The target was a type II toxin-antitoxin system HicA family toxin from Verrucomicrobiota.

Target sequence: MSRYASNQDVVRFFASHGIEVTHVRREGDLRHLRVKDHPLTLPMPASPDECLRIVRECIESISKPGA

Starting antibody Fv, with heavy (HC) and light (LC) chains each numbered sequentially: VH: EVQLVESGGGLVQPGGSLRLSCAASEINFRFTLIRWVRQAPGKGLEWVSDIITFGYTRYADSVKGRFSISRDNSKNTMYLQMSDLRAEDTAVYYCARLKMTGNSLSWVWGQGTTVTVSS VL: DIQMTQSPASLSASVGDRVTISCQASQDVKNSPNWYQHKPGRAPKLLIFDSNRLNTGVPSRFSGSGSGTHFTLTISSLQPEDIATYYCLQTRSYLYTFGGGTKVEIK

The predicted pose of the binder on its target:
Amino acid sequence: MSRYASNQDVVRFFASHGIEVTHVRREGDLRHLRVKDHPLTLPMPASPDECLRIVRECIESISKPGA
Amino acid sequence: EVQLVESGGGLVQPGGSLRLSCAASEINFRFTLIRWVRQAPGKGLEWVSDIITFGYTRYADSVKGRFSISRDNSKNTMYLQMSDLRAEDTAVYYCARLKMTGNSLSWVWGQGTTVTVSS
Amino acid sequence: DIQMTQSPASLSASVGDRVTISCQASQDVKNSPNWYQHKPGRAPKLLIFDSNRLNTGVPSRFSGSGSGTHFTLTISSLQPEDIATYYCLQTRSYLYTFGGGTKVEIK
């Protein structure tokens, strides 16, 4: 994930993978997202695959801990 | 509600080491951004260090190379390993976690633990 | 680094007075600043987030305003329990920076 991507590009990236997020705020090289009412912070730049894995793990933990 | 409890402060000589702990009881703590902030006697608040998922860490220039932040997800505990301590590191150290309020972000703070670096 | 300059460094006012504290950023911080109340021996307490939004459980006499580089915290009617040091914090940049603090006392 590029540090230069727009907030909407970040949202569209996750949407293209079936994941809904809200971009809450940028903090330097960090992006604070809302994922199912949980805050989640991603470092930027970061690997797209790592970002997807972390967000999916967070969703699973919130919805079904230990699944 | 959600409480953060710092511990591990104490008196240490210059050049010494100390490990601070920050424990929390919140579910999904491992995905929450957590940081250390300190206040030296008679001074304002100063950001020290962050940790997030991936093990991504950030440090203030004043502590870079001497402090190491880490996290034990199984214990919902964050640590600040301090090495090569100096008199200017004397402060109350707070841990804080990121909290979402509506569409806005804020920080929830612990009570603090005191570190005194003195000969 | 983004510098946050608070003024005044201290102030003294009577119960019931309107108190205004200023915070100036060295560059555009949007609406990122938070305001904290800090009493000795206690953790800092969030009063205002996103420059003008009141945190849950904070008395309505506290309010915030501003965007860009100039921000204010206002206490509409100072109460004895409001004796504290107040800090702004910018959260726009990589390194968070606090203002130097404003100590508020009762005459």

All complexes were modeled, and all binding outcomes were predicted from them rather than measured.

## Mutant 1

The mutant with HC N28->F and HC N103->L was predicted to bind worse than its parent, the starting design. In the parent, HC N28 in CDR-H1 hydrogen-bonded to target S61, and HC N103 in CDR-H3 to target R34. Neither hydrophobic replacement could form such side-chain bonds, a plausible cause, although the mutant could not be placed reliably.

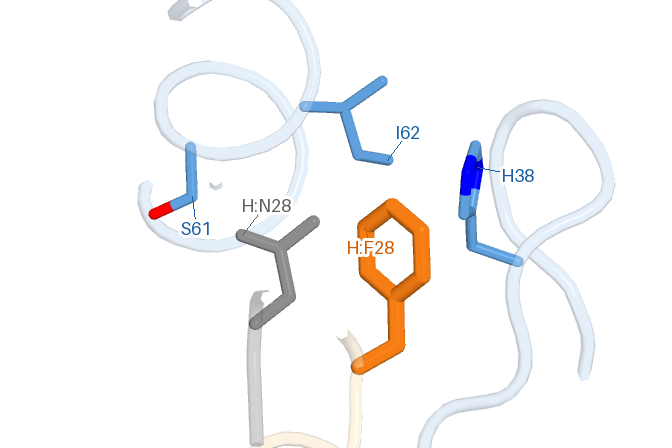
HC N28->F with target H38, S61 and I62, showing the old side chain in gray, the new one in orange and target residues in blue. Dashes in these pictures mark polar contacts in a single prediction; the description keeps to bonds found in a majority of the models.

## Mutant 2

Modeled binding moved neither up nor down after HC S104->A and LC Y94->D. HC A104 lost a marginal contact with target R25, while LC D94 lay against target G28 as the tyrosine had, suggesting that the ring was dispensable. Losses elsewhere, including the HC N28 hydrogen bond to target S61, had no evident net cost. The parent was retained.

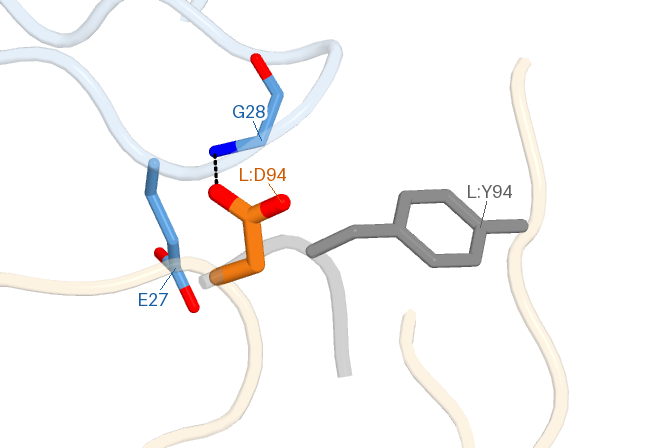
LC Y94->D with target E27 and G28.

## Mutant 3

With HC Y56->G, LC D50->L and LC R92->E in place, predicted binding was weaker than for the parent. HC Y56 had rested against target L30 and P43, LC D50 had formed a salt bridge with target R25, and LC R92 had lacked a persistent contact. No dependable pose emerged, so loss of the ring or the charge pair remained only a possible cause.

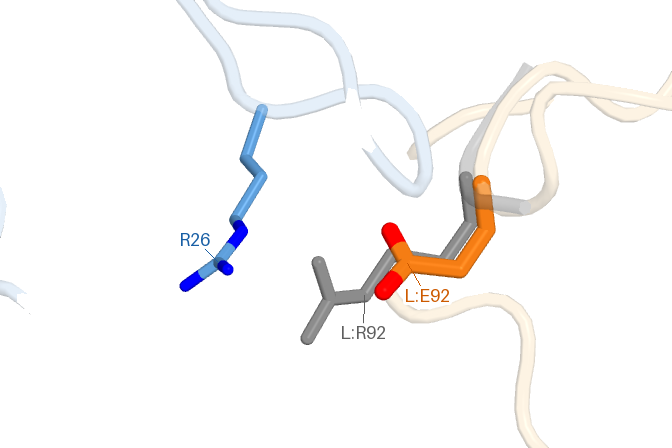
LC R92->E with target R26, overlaid on the parent's pose.

## Mutant 4

The mutant carrying HC N28->K and HC F54->V was predicted to bind about as well as the parent and was not kept. HC K28 hydrogen-bonded to target H38, while HC R30 took over the bond to target S61. The smaller HC V54 lost target E50 but still met P43 and I54. These exchanges, with packing shifts elsewhere, appeared to balance.

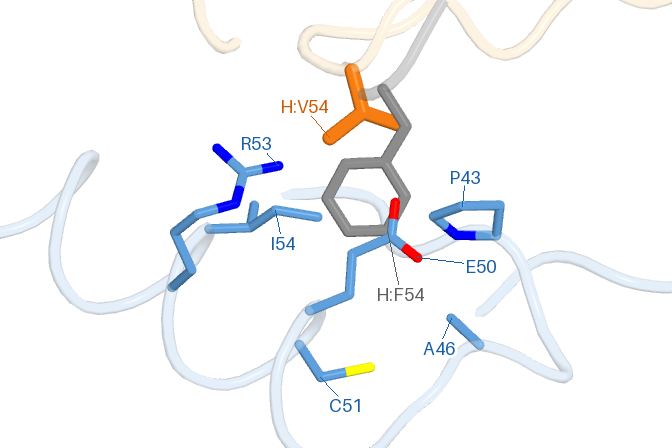
HC F54->V with target P43, E50 and I54.

## Mutant 5

Computed binding fell after HC F31->L and HC I52->Y. In the parent, HC F31 sat against target L40 and the helical residues I54, E57 and C58, while HC I52 lay along target strand residues T41, L42 and P43. Leucine may have underfilled the first site or tyrosine crowded the second, but the mutant's placement was too uncertain to tell.

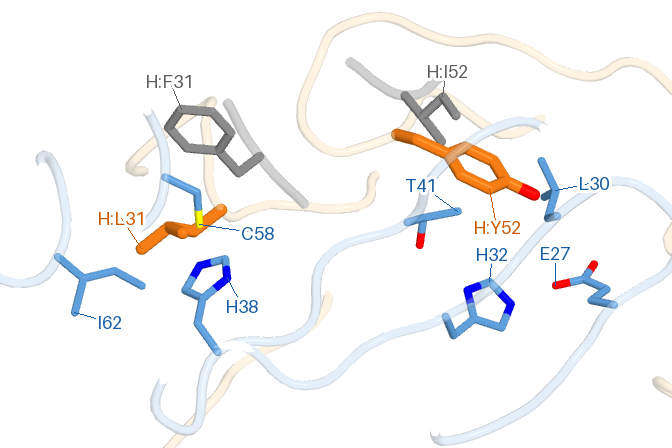
HC F31->L and HC I52->Y with target residues including L30, H38, T41 and C58, overlaid on the parent's pose.

## Mutant 6

With HC L33->M and HC L105->W, predicted binding was stronger, and this mutant became the parent. HC M33 kept the leucine's contact with target T41 and also reached L30 and H32. HC L105 had packed only against target H32, whereas the tryptophan covered H23, R25, H32, L33 and P39 and hydrogen-bonded to the H23 backbone. HC N103 also gained a hydrogen bond to target H23, while HC F54 lost target E50.

Flexible methionine and the broad indole, with its NH donor, probably fitted the target's strands more fully, although their contributions were not separated.

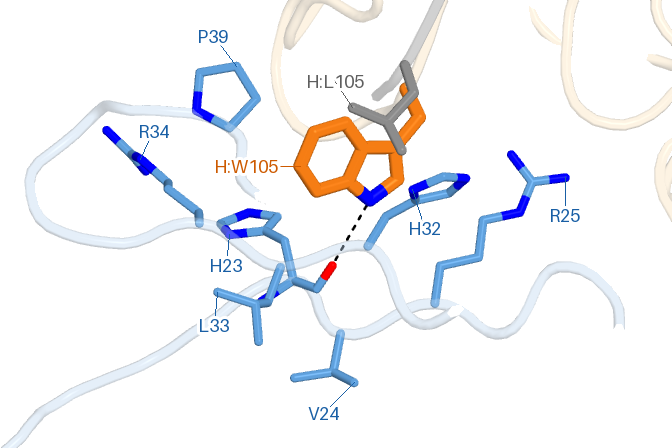
HC L105->W with target H23, R25, H32, L33 and P39.

## Mutant 7

The mutant combining HC N28->T, LC D50->G and LC T91->D was predicted to bind worse than the new parent. There, HC N28 hydrogen-bonded to target S61 and LC T91 to target R25, which LC D50 now only grazed. An aspartate near arginine might have seemed attractive, but disturbed hydrogen bonds may have outweighed any benefit. No trustworthy pose was available to check this.

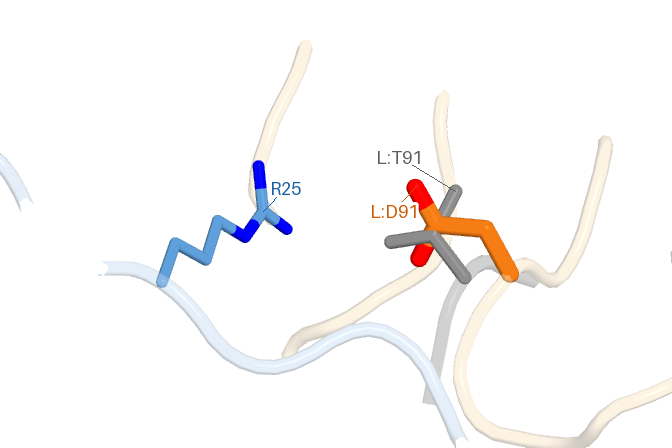
LC T91->D with target R25, overlaid on the parent's pose.

## Mutant 8

Modeled binding dropped sharply after HC R58->G and HC L98->F. HC R58 had only brushed target D29 and L30, while HC L98 had packed against target H32. Because HC M33 and HC W105 also met that histidine, a phenyl ring may have overcrowded it, and glycine may have loosened CDR-H2. The new contacts could not be established.

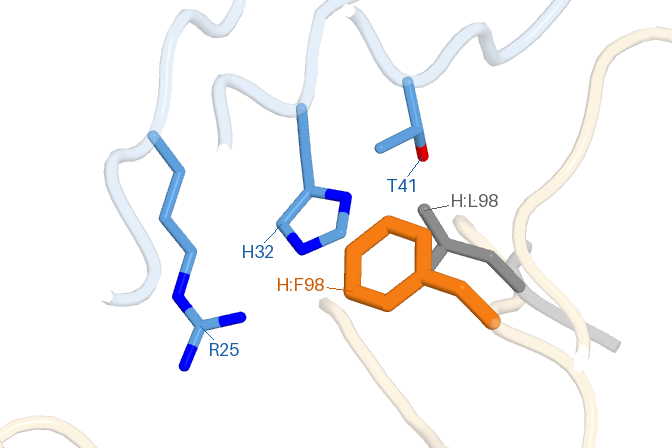
HC L98->F with target R25, H32 and T41.

## Mutant 9

With HC I34->M and HC T53->V, predicted binding exceeded the parent's, and both edits were carried forward. HC T53 had skimmed target L40, T41 and I54, whereas valine packed against I54. Exchanging a hydroxyl for a methyl plausibly suited this hydrophobic helix residue. HC F31 also gained contact with target I54 and HC F54 regained target E50, although HC R30 approached the like-charged target R53. HC position 34 had no stable target contact before or after, so any contribution was presumably indirect.

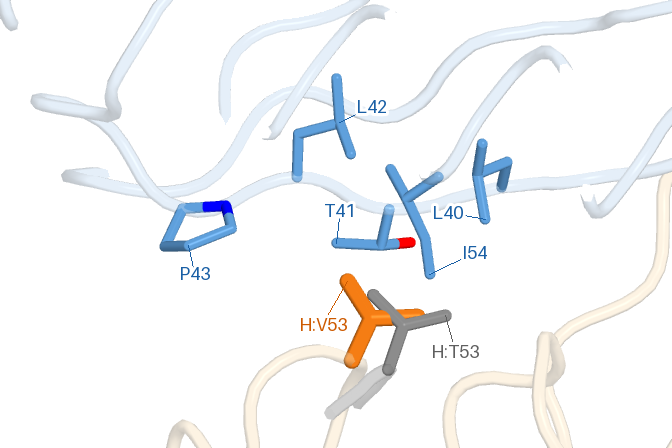
HC T53->V with target L40, T41, L42, P43 and I54.

## Mutant 10

The mutant with HC T32->S, HC M100->I and LC Y96->F was predicted to bind better and became the parent. LC Y96 had packed against and hydrogen-bonded to target E27. Phenylalanine kept that packing, made a backbone hydrogen bond with E27 and extended to target R25 and H32. HC I100 held target R34 and exchanged H23 for P39, while HC S32 gave up a faint contact with target H38.

Elsewhere, LC T91 gained a backbone hydrogen bond with target R25, and HC R30 no longer lay close to target R53. Broader packing and reduced repulsion may both have helped, but no edit was isolated.

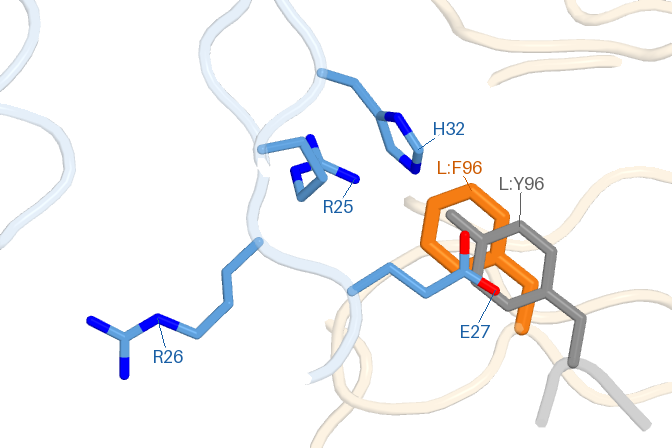
LC Y96->F with target R25, R26, E27 and H32.

## Mutant 11

Computed binding stayed about level after LC S93->D and LC Y94->S, and the parent was retained. LC S93 had only skirted target R26, and LC Y94 had shared a backbone-to-backbone hydrogen bond with target G28. Both replacements made merely glancing contacts with target R26, E27 and G28, suggesting that these CDR-L3 side chains contributed little.

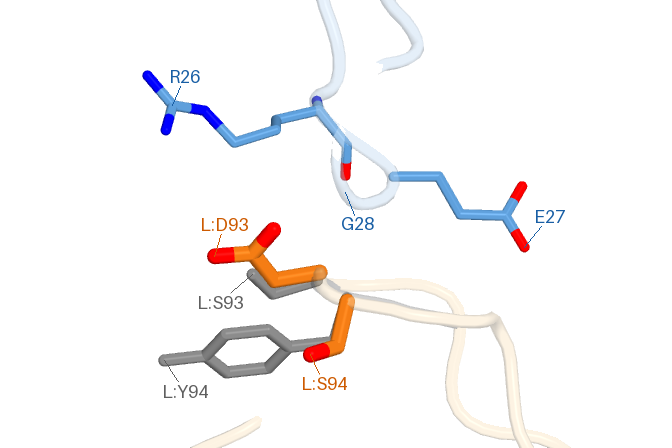
LC S93->D and LC Y94->S with target R26, E27 and G28.

## Mutant 12

With HC M33->L and LC F96->H, predicted binding was weaker than for the parent. The restored leucine kept target T41 but lost L30 and H32. LC H96 packed against and hydrogen-bonded to target E27 but lost R25 and H32. Other losses included the HC R35 salt bridge to target E27 and the HC Y56 hydrogen bond to target D29. Both edits thinned the packing around target H32, a likely contributor to the decline.

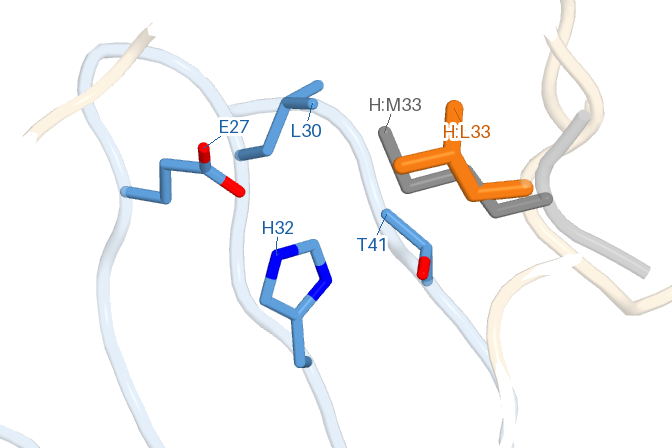
HC M33->L with target E27, L30, H32 and T41.

## Mutant 13

The mutant carrying HC I52->A, LC R92->Y and LC S93->D was predicted to bind far worse than the parent and had no well-defined pose. Alanine was probably too short to replace HC I52 along target T41, L42 and P43. Removing the LC R92 charge near target R25 did not rescue the combination. LC S93->D, beside target R26, had been tolerated earlier, which pointed toward the other edits without distinguishing them.

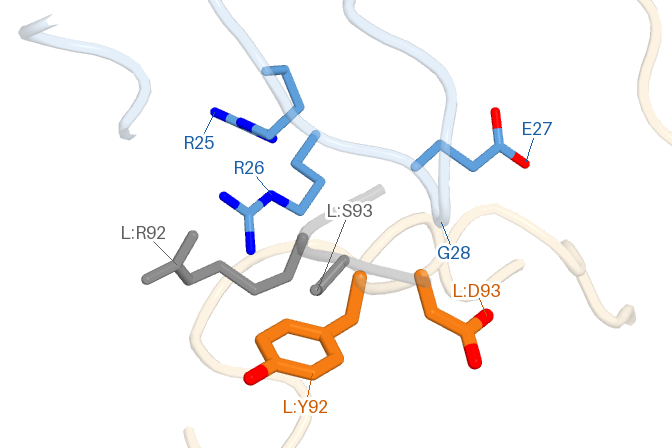
LC R92->Y and LC S93->D with target R25, R26, E27 and G28, overlaid on the parent's pose.

## Mutant 14

Modeled binding fell steeply after HC Y56->G and HC L98->I. HC Y56 had hydrogen-bonded to target D29 and packed against D29, L30 and P43, and glycine retained none of this. HC M33 also lost target L30, HC I52 lost target L42, and HC R58 lost its salt bridge to target E27. Since HC I98 still met target H32, the missing tyrosine was the likelier cause, though it was not tested alone.

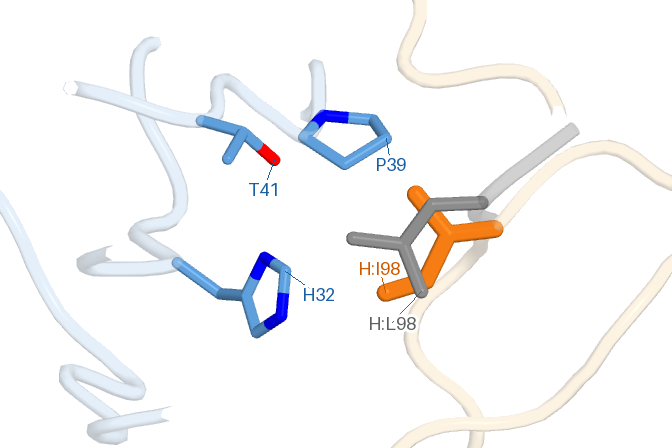
HC L98->I with target H32, P39 and T41.

## Mutant 15

With HC F31->G and HC W105->E, predicted binding was far weaker than for the parent. HC F31 had spanned target L40, I54, E57, C58 and S61, while HC W105 had covered the patch around target H32 and bonded to the H23 backbone. The mutant could not be positioned with confidence, but glycine offered no side chain, and glutamate lacked both the indole's surface and its donor.

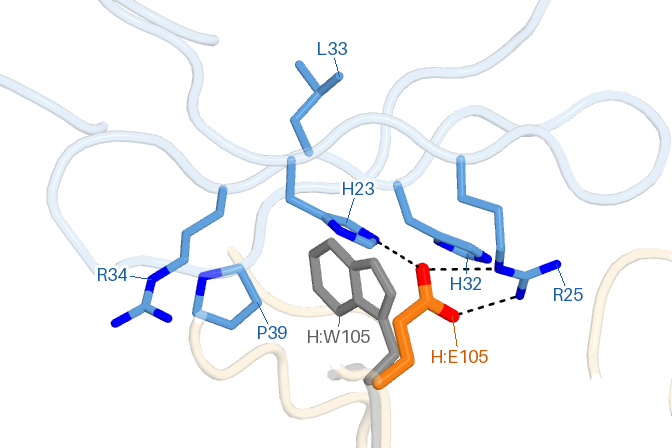
HC W105->E with target H23, R25, H32, L33, R34 and P39.

## Final design and target preferences

Mutant 10 was the best design, carrying HC T32->S, L33->M, I34->M, T53->V, M100->I and L105->W, together with LC Y96->F. It was predicted to bind far better than the starting design, and its interface was modeled with moderate confidence.

Final sequence: VH: EVQLVESGGGLVQPGGSLRLSCAASEINFRFSMMRWVRQAPGKGLEWVSDIIVFGYTRYADSVKGRFSISRDNSKNTMYLQMSDLRAEDTAVYYCARLKITGNSWSWVWGQGTTVTVSS VL: DIQMTQSPASLSASVGDRVTISCQASQDVKNSPNWYQHKPGRAPKLLIFDSNRLNTGVPSRFSGSGSGTHFTLTISSLQPEDIATYYCLQTRSYLFTFGGGTKVEIK

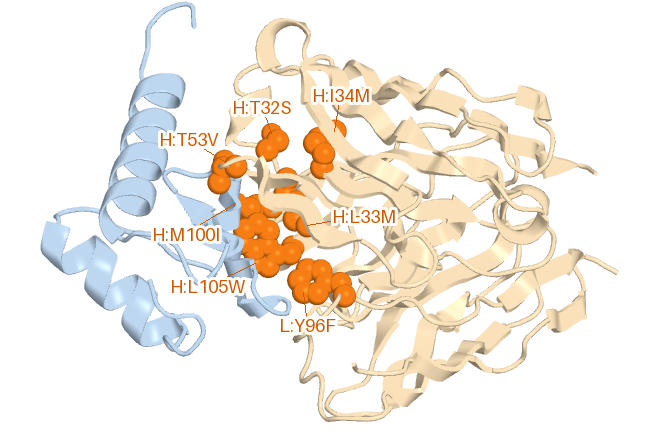
The final complex, with the target in pale blue, the binder in pale orange and side chains differing from the start as orange spheres.

The predictions favored broad hydrophobic coverage, mostly from the heavy chain, although grouped edits left each positional preference an inference. Around target H32, they favored tryptophan at HC 105, methionine at HC 33, leucine at HC 98 and phenylalanine at LC 96, with HC I100 nearby on target R34 and P39. The target helix around I54 suited aromatic HC F31 and small, nonpolar HC V53. The surface around target P43 suited branched HC I52 and HC Y56, which combined ring packing with a hydrogen bond to target D29. Polar support came from HC R35 and R58 opposite the acidic target E27, and from LC T91 at target R25.

Substitutions at HC 104, LC 93 and LC 94 could be tolerated, as could lysine at HC 28 with valine at HC 54. The predictions disfavored combinations that shrank HC F31 or Y56, markedly resized HC I52, replaced HC L98, thinned the packing on target H32, or put an acid at HC 105 or LC 91, despite the nearby target R25.